# Designing a minibinder for a Flavobacterium lipocalin family protein

The target is a lipocalin family protein from Flavobacterium.

Target sequence: MKKITLYLSALILLSFTIQQFSETNLIGKWKIIKIKNNVGSEIGASAFYGQTFTYKNDHTIVHFNPENSLYKEQTGKWELVENIIYHYDDEQEKNQFGKIIKLNHTEFVVEQTKDKIVTTIFYKRIK

Starting binder: SEEEFVRNLLSGIVGFMGPLTDEEVEKAIEFYRREVEEHPDESFEKIAGKTLNFAINLYYERKRQ

The predicted pose of the binder on its target:
């Protein structure tokens, strides 16, 4: 009985540690290096020149777009549930941004699926 | 096709807070088509980037109302 309780407690702590680790890696400033789909098309970083995407620990996301004079900086909120990222603004219903395929300290890869088209977004950490 | 790739990007909301409406997607595709015709020597990536910025403006204009 005491051993089972220790194992369950350890599993709960390990699960919490894994969740925390994933969000810790997501927090930071990112740039898009390419976007591709499952039919072989792609665009590189030049389509997003100067843009950054910052995930903050208070669950805000900041998109900085220096070439957009009207909407140079916009903020929203994010939520991570398992490997799915949700974005939303101003209390609107959250939108599934995509599924995390890879996330470590330097790389972040997200997959979006719509109408059988799989689009993959590759980010690199700036900070 | 390149236009189909752009349509898929617009439908996926690259890096952003919510989806475009069908009307906004079609307006952005009309913008894309004009850019291709008027700027035949601009790269696909440049025109795609301009199209995404145009769509972003449509989204936030709607949100300001």
């Amino acid at each position: 009985m005491k051993k089972i309780t220790l194992y369950l407690s350890a599993l709960i702590l390990l699960s919490f540690t894994i969740q925390q680790f994933s969000e810790t890696n997501l927090i930071g400033k990112w740039k898009i290096i390419k976007i591709k789909n499952n039919v072989g098309s792609e665009i590189g970083a030049s389509a997003f020149y100067g843009q950054t995407f910052t995930y903050k620990n208070d669950h805000t996301i900041v998109h900085f777009n220096p070439e957009n004079s009207l909407y140079k900086e916009q903020t929203g909120k994010w939520e991570l549930v398992e490997n799915i990222i949700y974005h939303y603004d101003d209390e609107q219903e959250k939108n599934q941004f995509g599924k995390i395929i890879k996330l470590n300290h330097t790389e972040f890869v997200v997959e979006q699926t719509k109408d059988k088209i799989v689009t993959t977004i590759f980010y690199k950490r700036i900070k | 096709s390149e236009e189909e790739f752009v349509r898929n990007l617009l439908s996926g909301i690259v890096g952003f807070m919510g989806p475009l409406t069908d009307e906004e997607v079609e307006k952005a595709i009309e913008f894309y088509r004009r850019e291709v015709e008027e700027h035949p020597d601009e790269s696909f990536e440049k025109i795609a980037g301009k199209t995404l910025n145009f769509a972003i403006n449509l989204y936030y204009e709607r949100k300001r109302q």

All structures and binding outcomes here are computed predictions, not measurements.

## Step 1

How do F to L at position 16, I to L at 56 and Y to H at 60 affect binding? In the starting template, loop residue F16 touches target H63 and H87, I56 grazes target H63, and Y60 lies against target Y71 and Q74.

Result: Predicted binding stays about the same, and the template stands. L16 trades a backbone hydrogen bond with target H87 for wider packing, while L56 and H60 keep their predecessors' contacts.

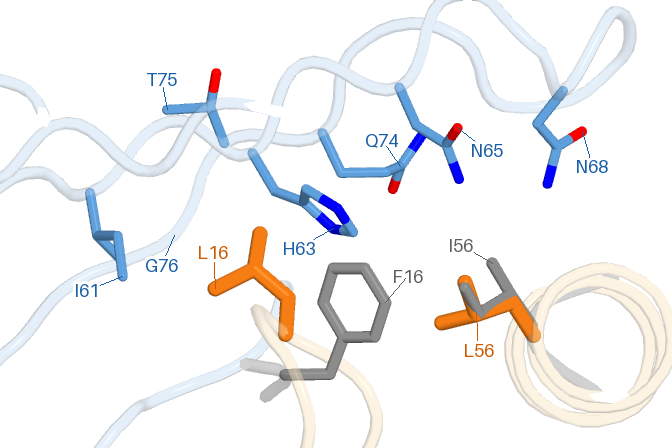
F to L at 16 and I to L at 56 near target H63, N65 and Q74, with old side chains gray, new ones orange and target residues blue. Here and below, any dashes link polar atoms that lie close in one sampled model; a bond that most other predictions lack is treated as absent in the text.

## Step 2

Is it true that G to N at position 18 and N to G at 53 matter little? G18 brushes target N95, and N53, in helix 3, hydrogen-bonds to target N65.

Result: No; predicted binding deteriorates. N18 gains a bond to target N95, but G53 loses the N65 bond, and glycine may also loosen the helix.

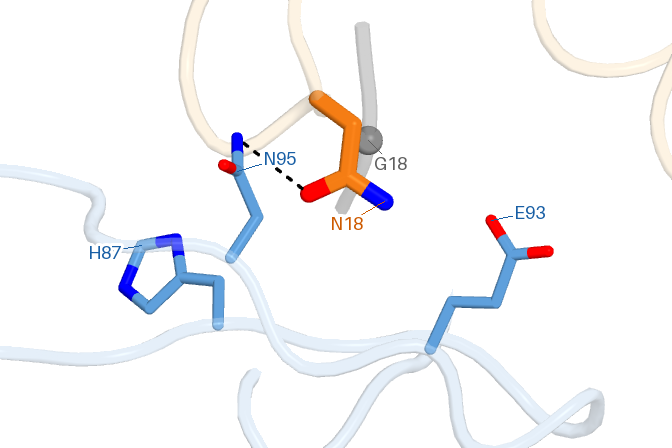
G to N at 18, with target H87, E93 and N95.

## Step 3

What is the effect of P to D at position 19 and K to G at 63? P19 rests on target N95, and K63 barely reaches target D89.

Result: Unfavourable; modelled binding suffers. D19 leaves target N95, and G63 makes no steady contact. Both changes may make the backbone more flexible.

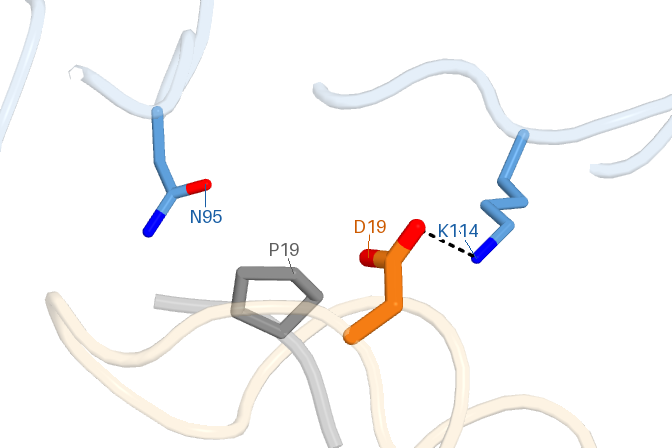
P to D at 19, with target N95 and K114.

## Step 4

How do F to Y at position 5 and N to R at 53 affect binding? F5, in helix 1, covers target strand residues including I35 and I43, while N53 bonds to target N65.

Result: They erode predicted binding. The binder shifts, Y5 leaves both isoleucines, and R53 trades the N65 bond for packing on target E67. Either change could be responsible.

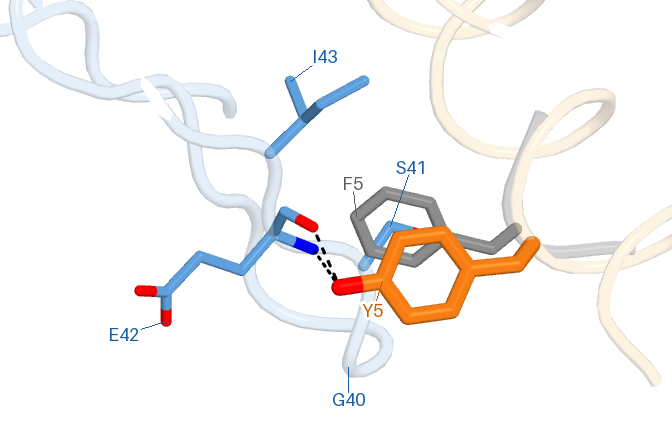
F to Y at 5 near target S41, E42 and I43, with the old binder laid onto the new pose.

## Step 5

Is it true that V to N at position 14, G to R at 49 and Y to W at 60 matter little? V14 has no steady contact, G49 grazes target A47, and Y60 touches target Y71 and Q74.

Result: No; computed binding deteriorates. R49 forms a salt bridge with target E67 and W60 bonds to target Q74, but the binder moves and its F5 leaves target I35. The added bulk may disturb the fit.

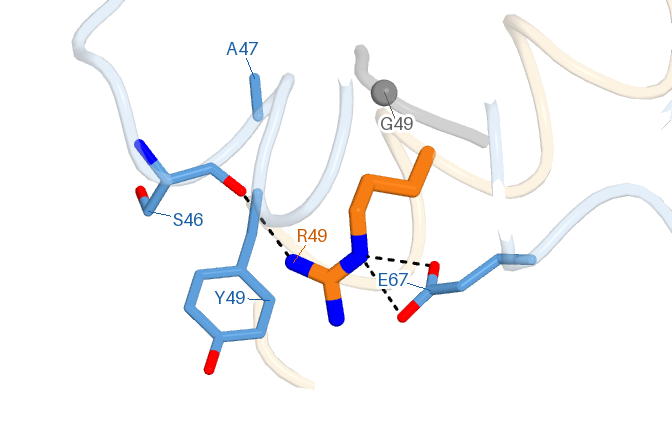
G to R at 49, with target S46, A47, Y49 and E67.

## Step 6

What is the effect of F to R at position 5, F to Y at 16 and E to L at 61? F5 covers target I35 and I43, F16 touches target H63 and H87, and E61 bonds to target Y71.

Result: Neutral; predicted binding is essentially unaltered, so the template remains. R5 and L61 lose most of the old contacts, while Y16 spreads onto target I61, Q74 and T75, perhaps compensating.

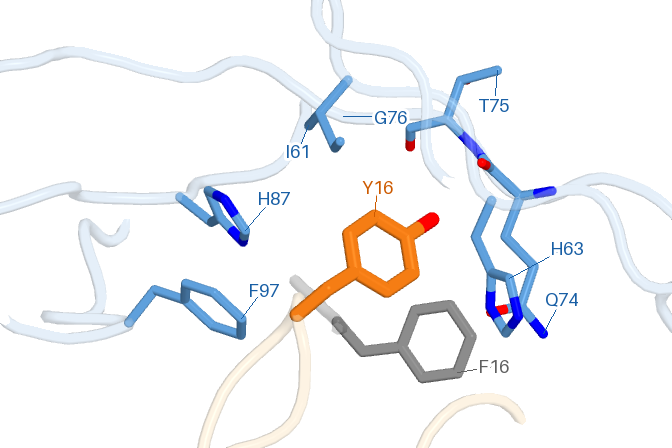
F to Y at 16, with target I61, H63, Q74, T75 and H87.

## Step 7

How do F to P at position 16 and A to L at 48 affect binding? F16 meets target H63 and H87, while A48, in helix 3, has no steady partner.

Result: They boost predicted binding, and this becomes the template. P16 sits against target H63, Q74 and T75, and L48 reaches target I43. Binder G15 now makes the backbone bond to target H87, and binder I13 meets target N95. A stiffer loop and added hydrophobic packing could both contribute.

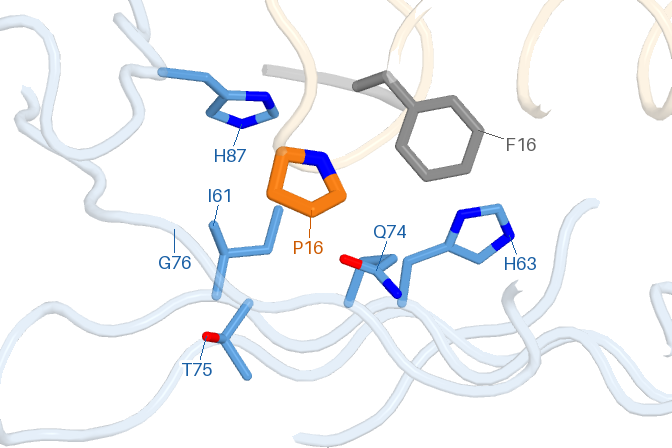
F to P at 16, with target H63, Q74, T75 and H87.

## Step 8

Is it true that G to Y at position 12 and N to H at 53 matter little? Loop residue G12 skims target Q112, and N53 contacts target N65 and N68.

Result: No; predicted binding deteriorates sharply. H53 keeps the N65 bond, and Y12 engages target Q112 to K114. However, binder I13 loses target N95, F97 and Q112, suggesting that the large ring displaces the loop.

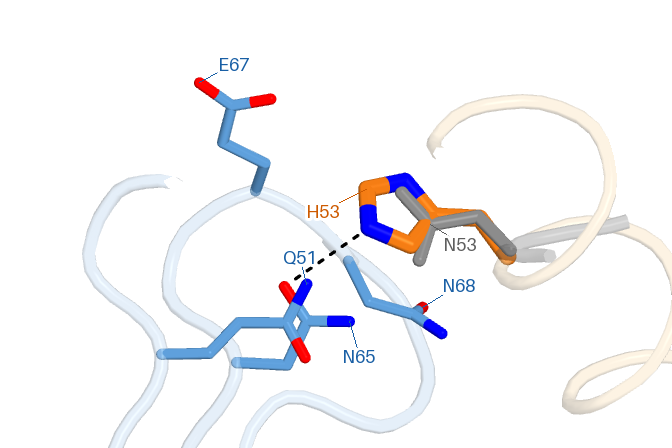
N to H at 53, with target N65, E67 and N68.

## Step 9

What is the effect of L to N at position 48 and N to M at 57? L48 leans on target I43, while N57 bonds to target N68 and touches L70 and Y71.

Result: Very unfavourable; modelled binding suffers badly. Polar N48 scarcely reaches target I43, and M57 keeps the packing but drops the bond. Losing hydrophobic contact at 48 plausibly hurts, though neither change is tested alone.

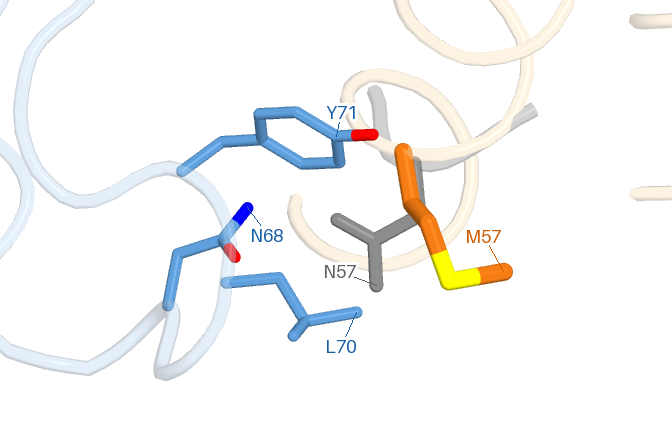
N to M at 57, with target N68, L70 and Y71.

## Step 10

How do F to Y at position 5, P to I at 19 and N to A at 57 affect binding? F5 covers target I35, N37, S41 and I43, P19 touches target N95, and N57 bonds to target N68.

Result: They severely erode predicted binding. The binder shifts, Y5 leaves target I35, I19 leaves N95, and A57 loses the N68 bond. Binder I13 also loses its hold on target N95 and Q112. These losses probably add up.

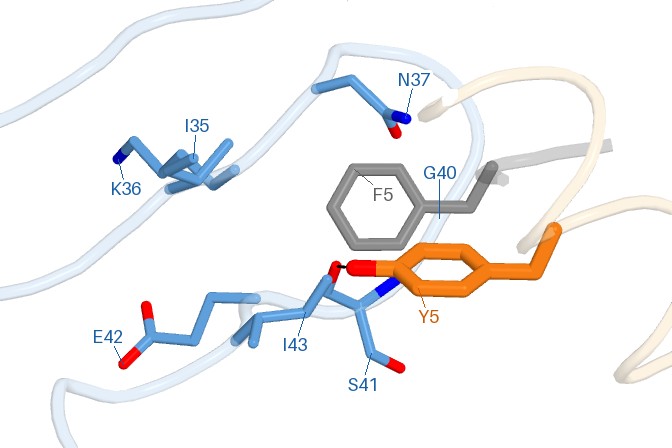
F to Y at 5, with target I35, N37, S41 and I43.

## Step 11

Is it true that G to L at position 12, V to Q at 14 and I to E at 56 matter little? G12 only grazes target Q112, V14 target H63, and I56 target H63, N65 and N68.

Result: No; predicted binding improves, giving a new template. E56 hydrogen-bonds to target H63, N65 and N68, a polar patch that seems to suit a carboxylate. L12 packs against target Q112 and T119 without dislodging binder I13, while Q14 makes only glancing contacts. The gain belongs to the changes together.

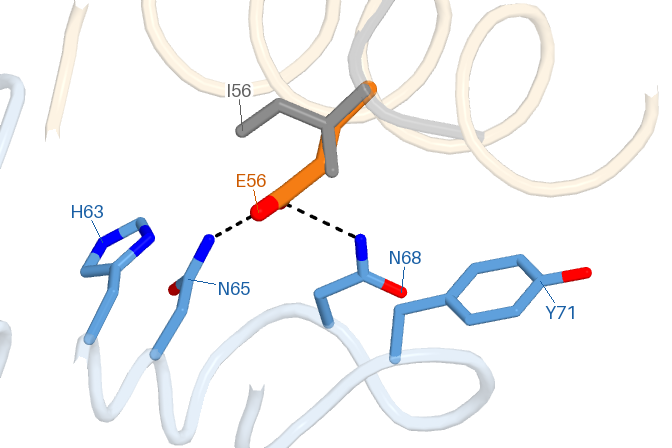
I to E at 56, with target H63, N65 and N68.

## Step 12

What is the effect of P to Q at position 16 and L to R at 52? P16 lies on target H63, Q74 and T75, and L52 on target F48.

Result: Unfavourable; computed binding suffers. Q16 leaves target H63 and T75. R52 still touches target F48, but probably suits that hydrophobic spot less well.

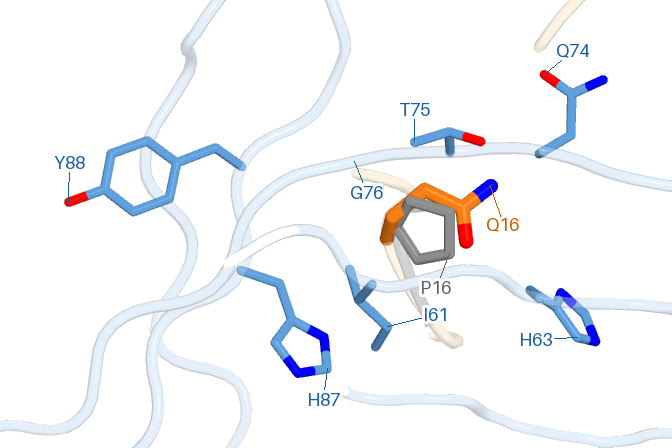
P to Q at 16, with target H63, Q74, T75 and G76.

## Step 13

How do P to Q at position 16 and Y to N at 60 affect binding? P16 touches target H63, Q74 and T75, and Y60 covers target Y71 and Q74.

Result: They erode predicted binding, although both new residues bond to target Q74. Q16 again leaves target H63 and T75, hinting that this packing matters more than the added bonds.

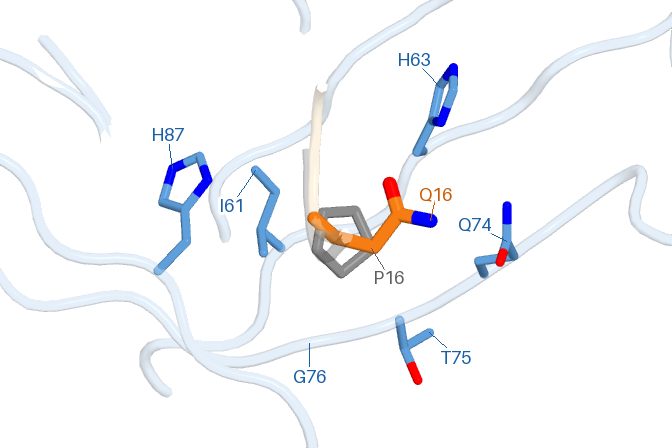
P to Q at 16, with target H63, Q74, T75 and H87.

## Step 14

Is it true that S to A at position 11 and N to L at 57 matter little? S11 brushes target K114, and N57 contacts target N68 and Y71.

Result: Yes; predicted binding barely moves, and the template is kept. A11 still brushes target K114, and L57 packs on target L70 and Y71. Its lost bond to target N68 may be dispensable because binder E56 also reaches that residue.

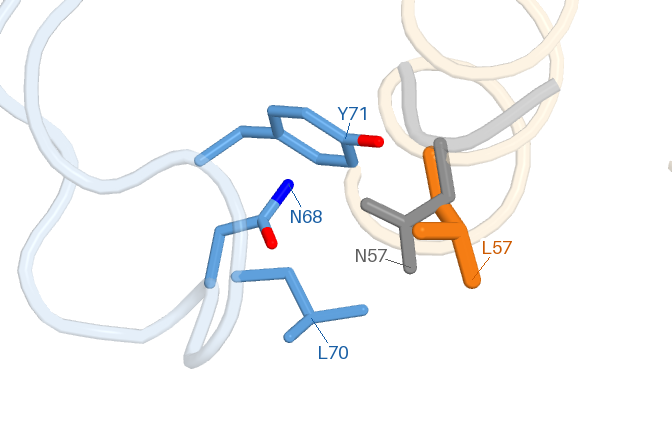
N to L at 57, with target N68, L70 and Y71.

## Step 15

What is the effect of N to Q at position 8 and I to Y at 13? N8 bonds to target N37 and T119. I13 packs on target N95 and F97, and its backbone bonds to target Q112.

Result: Very unfavourable; predicted binding suffers greatly. Q8 preserves the old bonds, whereas Y13 loses all of isoleucine's contacts, making it the likelier cause.

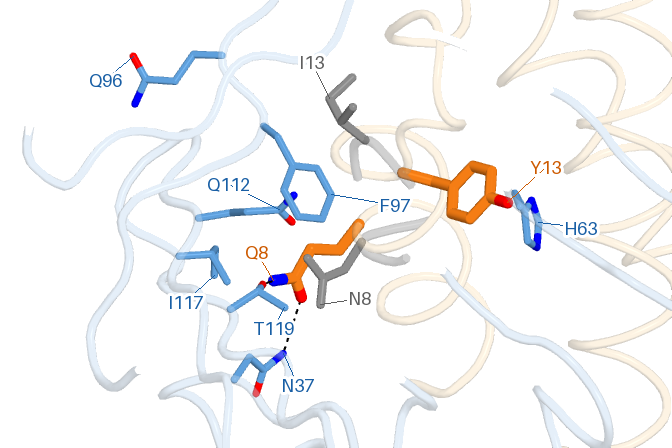
N to Q at 8 and I to Y at 13, with target N37, F97, Q112 and T119.

## Step 16

How do Q to D at position 14, E to L at 45 and E to K at 61 affect binding? Q14 grazes hydrophobic target residues including F53, E45 touches target I43, and E61 bonds to and packs on target Y71.

Result: They erode modelled binding. L45 keeps its contact, K61 retains only a backbone bond to target Y71, and D14 presses a charge against target F53, which may be costly. Binder K63 also loses its salt bridge with target D89.

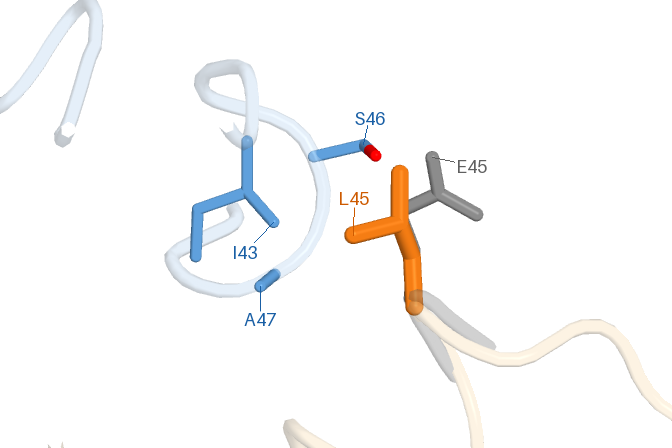
E to L at 45, with target I43, S46 and A47.

## What does this target want from a binder?

The best design comes from step 11 and carries L12, Q14, P16, L48 and E56. Its interface is confidently modelled, and its predicted binding is far better than the starting binder's.

Final binder: SEEEFVRNLLSLIQGPMGPLTDEEVEKAIEFYRREVEEHPDESFEKILGKTLNFAENLYYERKRQ

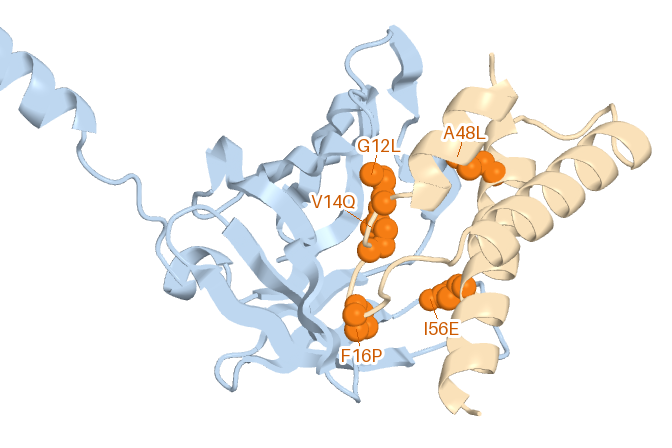
The final complex, with the target pale blue, the binder pale orange and the changed side chains as orange spheres.

In the binder's loop, the predictions favour leucine at 12, isoleucine at 13 and proline at 16, with the G15 backbone bonded to target H87. Every large predicted setback includes position 13 losing contact with target N95.

Along the helices, they favour hydrophobic F5, L9, L48 and L52 against target I35, I43 and F48. Polar residues serve the rest: binder N53 and E56 meet the target's H63, N65 and N68 patch, and binder Y59 and K63 meet target D89. Binder N57, Y60 and E61 cover target Y71, though position 57 also tolerates leucine.

The predictions argue against tyrosine at 5, 12 or 13, glutamine at 16, asparagine at 48, a charge at 14 or 52, and replacing N53, although each of these appears only alongside other changes.